The target is an LLM class flavin-dependent oxidoreductase from Myxococcia.

Target sequence: MVESIQAASRWADGLCGFSFGPSAAEMDLQFEAARRAWDERGRPTPWLGTGFWYAIGPNAREQLDAYLDRYLNFMAPVARENVKQICVATSPRALKDAVQQAKDSGADDVLLVPTTADPDDVHRVTDILG

Starting nanobody, numbered sequentially along the chain: QVQLVESGGGLVQAGGSLRLSCTASGRILSSGIWAWFRQAPGKEREFLATVIGFYDFTYYMDSVKGRFTISRDKGKNTVYLQMDSLKPEDTAVYYCTAKEGPFDDPLYWGQGTQVTVSS

A model of the two together, with the target as the first chain:
């Protein structure tokens, strides 16, 4: 795994990022920085990946929030509440929109990071995205 | 394995300023999570501020909001804490922390740097 975009441009074929929203603005900035770094080295256009946290199902918002409480437990509760506000992939529509935003920003692959161990949510993702 | 090294601590008079730096020796993704904590003698470790993701989302606890600024240099794998209008109550060991990315990554801790604010 690479430490920075500039370091990766010296030896990797591409970059796999992560978007906390997800956010089109965040993905656009990441991918443009990667394209610029590879171009400055005279290398071909990089392979671009991204990923984001998601939850689907009848308790999606609660389940994503519970995951963030565990993952970010080092933060004060009020700080975790702020992070929860930016993590929005909590419905089939939000998930489809997020994947499309990643593709529109130029992602070659999208890693969907589940926030539950329920295998039914994985199957639902497959149905939602085709 | 990531190692975090803080610097910039020291003795300063009340009302003064300091800038702390923290550099990672290993991988922290540009989308990683950085935070600052402090621990005063006899008190529990206190979360102060965080900077998250490539878009640099920031959050500050009320005790430091408006006086401290967290920022980072993604090219140098470094996070900063600019501390202005320092008070004797800010005297503590300051710790940098980071998570590499969004998965089951450990929270890495620096060794800490002492900040002493004299009245």
């Amino acid at each position: 795994m690479v430490e920075s975009i500039q370091a990766a441009s010296r030896w990797a074929d591409g970059l796999c990022g992560f978007s906390f929203g997800p956010s089109a603005a965040e993905m656009d900035l990441q991918f443009e920085a990667a394209r610029r770094a590879w171009d400055e080295r005279g290398r071909p256009t990089p392979w671009l990946g991204t990923g984001f946290w998601y939850a689907i199902g009848p308790n999606a918002r609660e389940q994503l929030d519970a995951y963030l409480d565990r993952y970010l437990n080092f933060m004060a509760p009020v700080a975790r509440e702020n992070v929860k506000q930016i993590c929005v992939a909590t419905s089939p529509r939000a998930l489809k929109d997020a994947v499309q935003q990643a593709k529109d920003s130029g992602a070659d692959d999208v890693l969907l990071v589940p926030t539950t161990a329920d295998p039914d949510d994985v199957h639902r993702v497959t149905d939602i995205l085709g | 394995q990531v190692q975090l090294v803080e610097s910039g601590g020291g003795l300063v008079q009340a009302g003064g300023s300091l800038r702390l730096s923290c550099t990672a020796s290993g991988r922290i993704l540009s989308s990683g999570i950085w935070a600052w904590f402090r621990q005063a003698p006899g008190k529990e470790r206190e979360f102060l501020a965080t900077v998250i993701g490539f878009y640099d989302f920031t959050y500050y606890m009320d005790s430091v909001k408006g006086r401290f600024t967290i920022s980072r240099d993604k090219g140098k794998n470094t996070v900063y804490l600019q501390m202005d209008s320092l008070k004797p109550e800010d005297t503590a060991v300051y710790y940098c922390t980071a998570k590499e990315g969004p998965f089951d990554d450990p929270l890495y801790w620096g060794q800490g740097t002492q900040v002493t604010v004299s009245s």

Every structure and binding outcome here is a computed prediction, and none has been measured.

Binder S30 in CDR1 has no stable target contact, while K99 in CDR3 rests against target Y71 and F74. Assume S30D/K99L is introduced. Is binding predicted to drop?

No, it is predicted to stay level. L99 only grazes target F20, Y71 and L72, D30 finds no lasting partner, and the binder shifts. New contacts elsewhere may offset those lost. The starting design remains the parent sequence, meaning the best design so far, from which each variant is made.

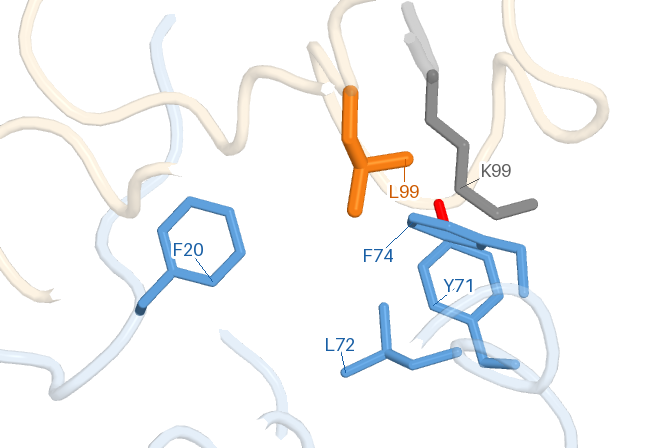
K99L near target F20, Y71, L72 and F74, with the old side chain gray, the new one orange and target residues blue. In every panel, a dashed line is a polar contact in that particular model; only those that persist from model to model count as bonds in the text.

Binder P102 in CDR3 lies against target F18 and W53, and its backbone hydrogen-bonds to target W53 and Y67. Imagine a variant that differs from the parent sequence only by P102S. How does its affinity compare?

Its predicted affinity is lower. Serine holds none of these contacts, and the binder sits differently on the target. The proline ring probably supplies both a nonpolar surface for the aromatic residues and the rigidity that positions the loop.

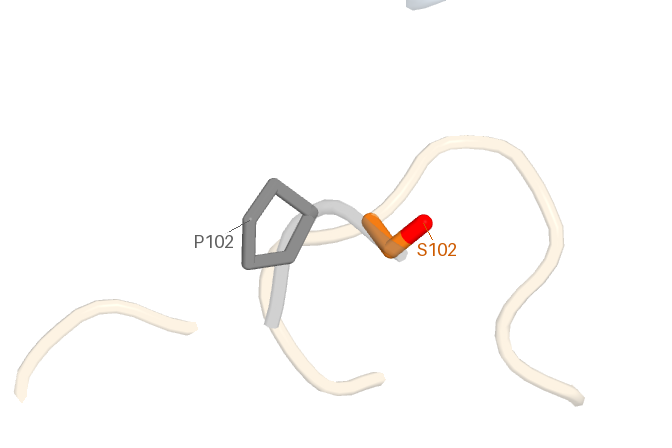
P102S, with the old binder laid onto the new pose.

In CDR2, binder T50 touches target M75, and G53 brushes target F20 and E26. Is the T50I/G53A variant an improvement?

No, it is predicted to be a large step backward. No reliable binding arrangement emerges, so there are no new contacts to read. Both mutations add bulk where room may be scarce, but their effects cannot be separated.

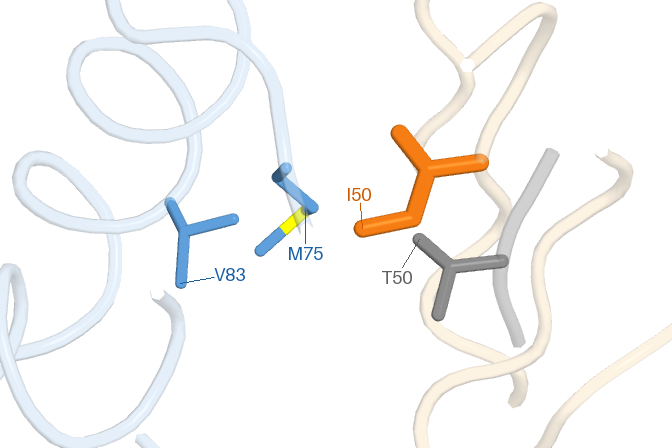
T50I with target M75 and V83.

Binder I28 in CDR1 grazes target E3, while Y59 in CDR2 lies along the target helix bearing V78, A79 and N82. How does predicted affinity change with I28L/Y59G?

It falls. L28 reaches target S4, but G59 keeps only faint contact with target A79 and N82, and binder F54 loses its backbone hydrogen bond to target E26. Removing the tyrosine ring from the helix is the likelier cause, although the mutations are not tested apart.

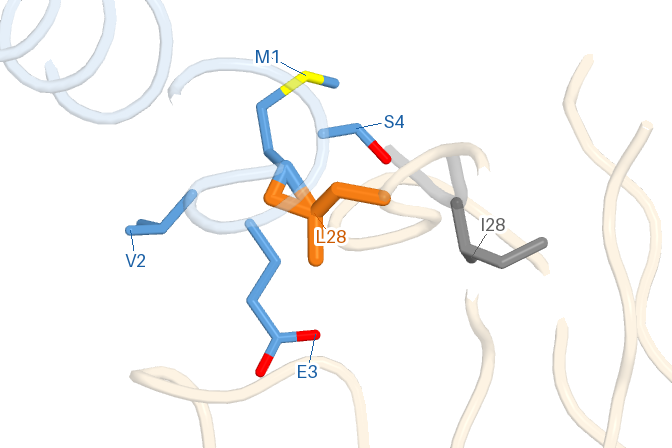
I28L near target M1, V2, E3 and S4, with the old binder laid onto the new pose.

Binder G26 in CDR1 makes only glancing contact with target E3. Assume G26F is introduced. Is binding predicted to drop?

No, it is predicted to stay about the same. The new ring finds no stable place on the target, and binder I52 trades target M75 for V83. A large hydrophobic side chain seems to add little without a surface to cover.

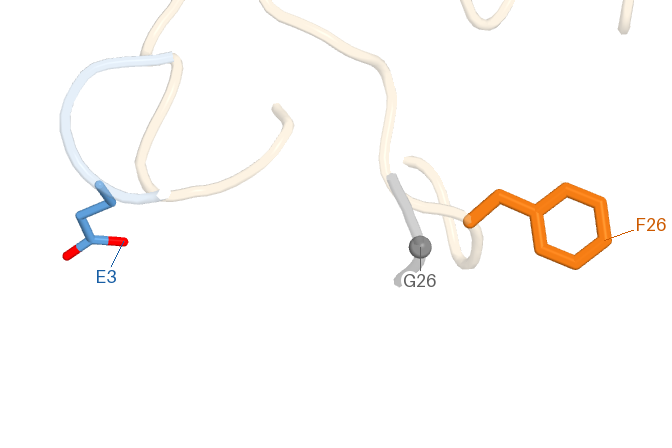
G26F with target E3.

Binder A35 in CDR1 brushes target F74, and K99 contacts target Y71 and F74. Imagine the parent sequence with only A35W/K99Y changed. How does its affinity compare?

Modelled affinity is roughly unchanged. Y99 settles against target F20, L72, F74 and M75, while W35 just reaches target M75. The binder shifts, however, and its framework residues F37 and F47 lose target F74 and M75, respectively. The new packing appears to replace the old rather than add to it.

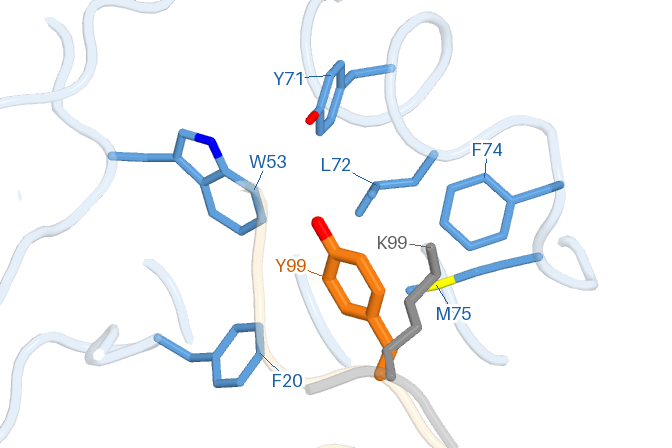
K99Y near target F20, L72, F74 and M75, with the old binder laid onto the new pose.

Binder E100 in CDR3 lightly touches target M1. Does E100R improve on the parent sequence?

No, it is predicted to be on par. R100 grazes target V2, and binder Y55 gains a backbone hydrogen bond to target E26. Since reversing the charge matters so little, this side chain probably makes no important electrostatic contribution.

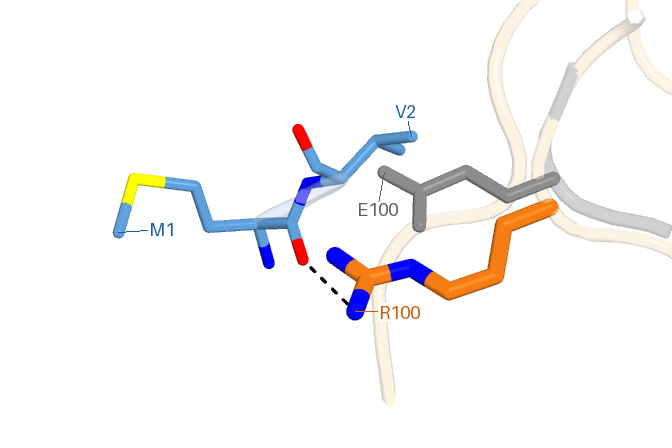
E100R with target M1 and V2.

Binder G101 in CDR3 hydrogen-bonds through its backbone to target Y71. What happens to predicted affinity with G101F?

It holds steady. F101 nestles among target F18, F20, W53 and Y71, and the backbone of binder E100 now bonds to target Y71. In CDR2, though, binder F54 and Y55 both lose target L29, and Y55 also loses target A25. The ring suits the aromatic cluster chemically, but its bulk may cost as much elsewhere as it gains here.

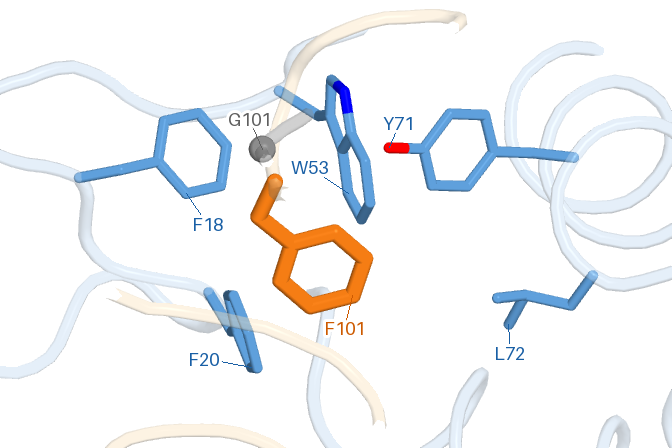
G101F with target F18, F20, W53, Y71 and L72.

Binder R27 in CDR1 leans on target M1, and T50 on target M75. Assume R27W/T50M is introduced. Is binding predicted to drop?

Yes, it is predicted to drop sharply, and the binder can no longer be placed with confidence. Like T50I/G53A, this variant enlarges position 50. Crowding near target M75 is a plausible shared cause, though each variant carries another mutation that could be responsible.

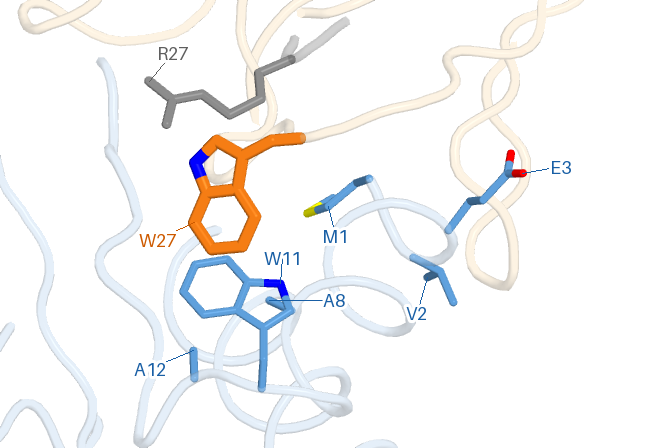
R27W with target M1, V2, E3, A8, W11 and A12.

In CDR2, binder F57 covers target N82 and I86, and Y59 covers V78, A79 and N82 on the same target helix. Imagine a variant differing only by F57V/Y59W. How does its affinity compare?

Expected affinity is much lower, and there is no dependable model of the complex. Valine offers less surface than phenylalanine, and tryptophan may be too broad for the tyrosine's place, but no contacts are available to confirm either idea.

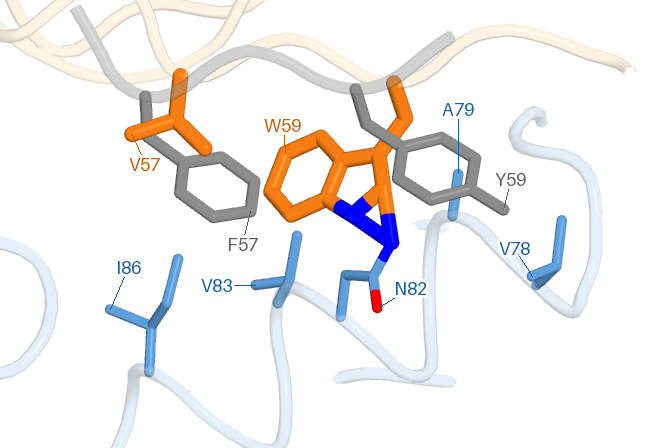
F57V/Y59W with target V78, A79, N82, V83 and I86.

The parent sequence is still the starting design, with the backbone of binder G101 bonded to target Y71. Is the G101V variant an improvement?

Yes, it is predicted to be a large improvement, and it becomes the parent sequence. V101 fits against target F18, F20, W53 and Y71, while the backbone of binder E100 takes over the bond to Y71. Binder S31 gains a hydrogen bond to target Q30 and binder P102 reaches target V113, although binder I52 and F103 give up some packing. Valine meets the same aromatic residues as phenylalanine without costing the contacts to target A25 and L29, which suggests that a compact side chain fits this space better.

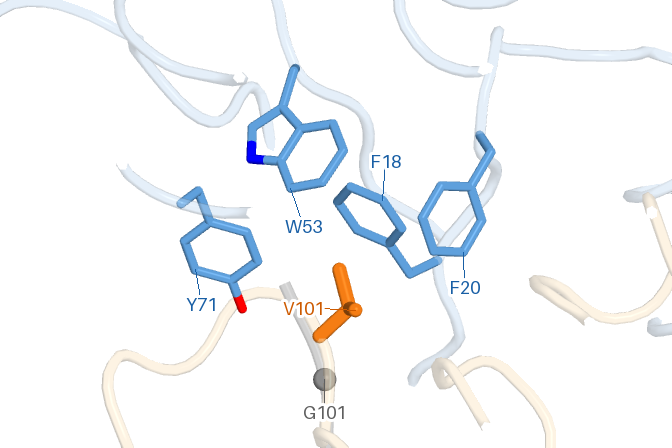
G101V with target F18, F20, W53 and Y71.

In this parent sequence, binder I28 rests on target S4, and I52 in CDR2 only skims target F20, M75 and V83. How does predicted affinity respond to I28N/I52L?

It rises, and both mutations join G101V in the parent sequence. L52 sits against target F20 and V83, binder F57 also gains V83, and N28 has no stable contact. Leucine branches farther from the backbone than isoleucine and may fit this hydrophobic patch better, though a contribution from I28N cannot be excluded.

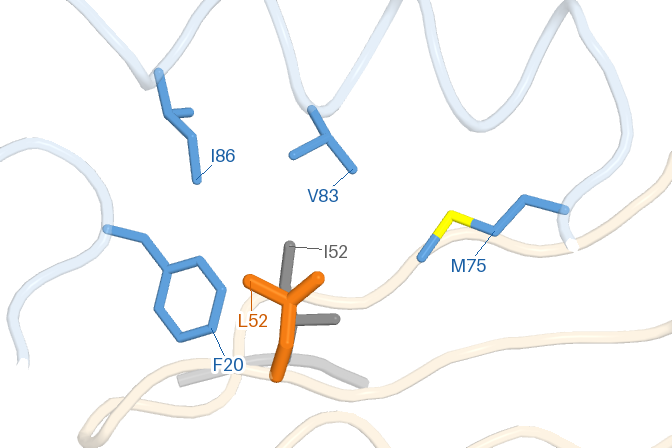
I52L with target F20, M75, V83 and I86.

Binder S30 still has no lasting contact with the target. Assume S30I is introduced. Is binding predicted to drop?

No, it is predicted to stay level, and the mutation is not kept. I30 brushes target L15 and Q30, and binder S31 gains a hydrogen bond to the backbone of target F18. As the earlier variant with aspartate here also suggests, position 30 is probably too peripheral to matter much.

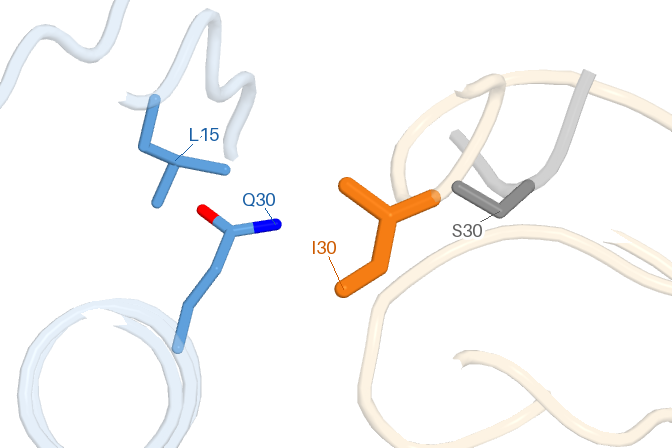
S30I with target L15 and Q30.

Binder F57 now lies against target N82, V83 and I86, and the backbone of E100 bonds to target Y71. Imagine changing only F57K/E100M. How does affinity compare?

Computed affinity is comparable, so the parent sequence stays. M100 keeps the backbone bond, which needs no particular side chain. K57 loses the helix contacts, binder V101 loses target Y71, and binder I33 gains target M75. The contacts do not explain why the losses cost so little. This tolerance at 57 hints that Y59W is the more damaging half of F57V/Y59W, although the parent sequences differ.

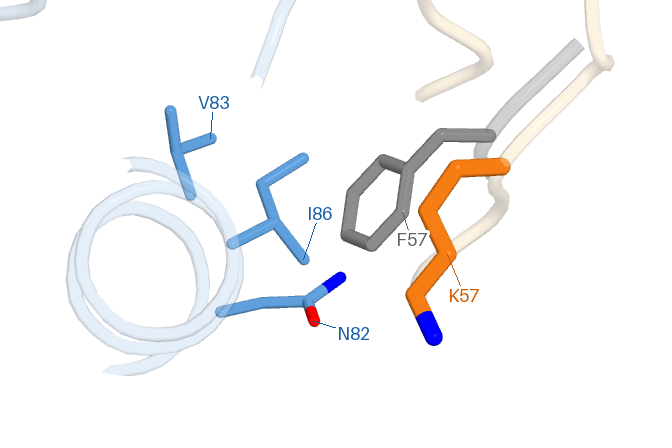
F57K with target N82, V83 and I86.

Binder L52 contacts target F20 and V83, and G53 grazes target F20 and E26. Is the L52F/G53M variant an improvement?

No, it is a predicted step backward. F52 keeps the same partners and M53 finds no stable one, while neighbouring binder F54 loses both its packing and its backbone hydrogen bond with target E26. Extra bulk at either position, or the loss of glycine's flexibility, may distort the loop.

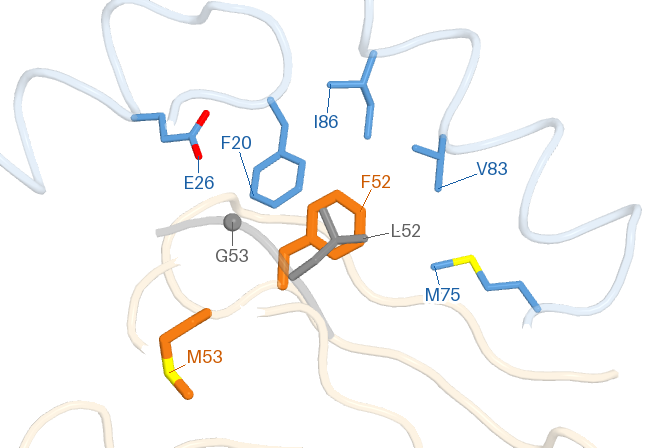
L52F/G53M with target F20, E26, M75, V83 and I86.

The best design overall carries I28N/I52L/G101V. It has a confidently modelled interface and is predicted to bind far better than the starting nanobody.

Final sequence: QVQLVESGGGLVQAGGSLRLSCTASGRNLSSGIWAWFRQAPGKEREFLATVLGFYDFTYYMDSVKGRFTISRDKGKNTVYLQMDSLKPEDTAVYYCTAKEVPFDDPLYWGQGTQVTVSS

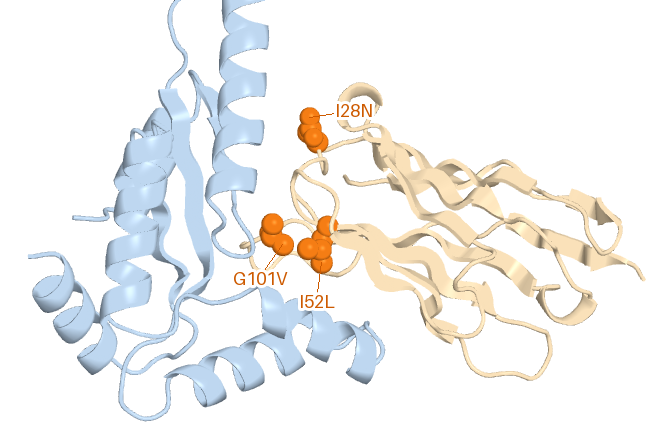
The final complex, with the target pale blue, the binder pale orange and the side chains from I28N/I52L/G101V as orange spheres.

Against this target, the predictions favor hydrophobic side chains of carefully matched size. The clearest case is a compact valine at binder 101, facing target F18, F20 and Y71, with proline kept at 102. In CDR2, they favor leucine at 52 against target F20 and V83, small residues at 50 and 53, and tyrosine at 59 along the target helix, though these preferences all rest on paired mutations.

Around these positions, binder F54 and Y55 hold the target helix at E26, binder F37, F47 and L107 cover target F74 and M75, and the backbones of binder 100 and 103 bond to target Y71. The substitutions tried at binder 26, 30, 99 and 100 bring no predicted gain. The predictions argue against replacing P102 with serine, crowding binder positions 50 to 53, removing or enlarging the ring at 59, and adding large aromatics whose new contacts merely displace existing ones.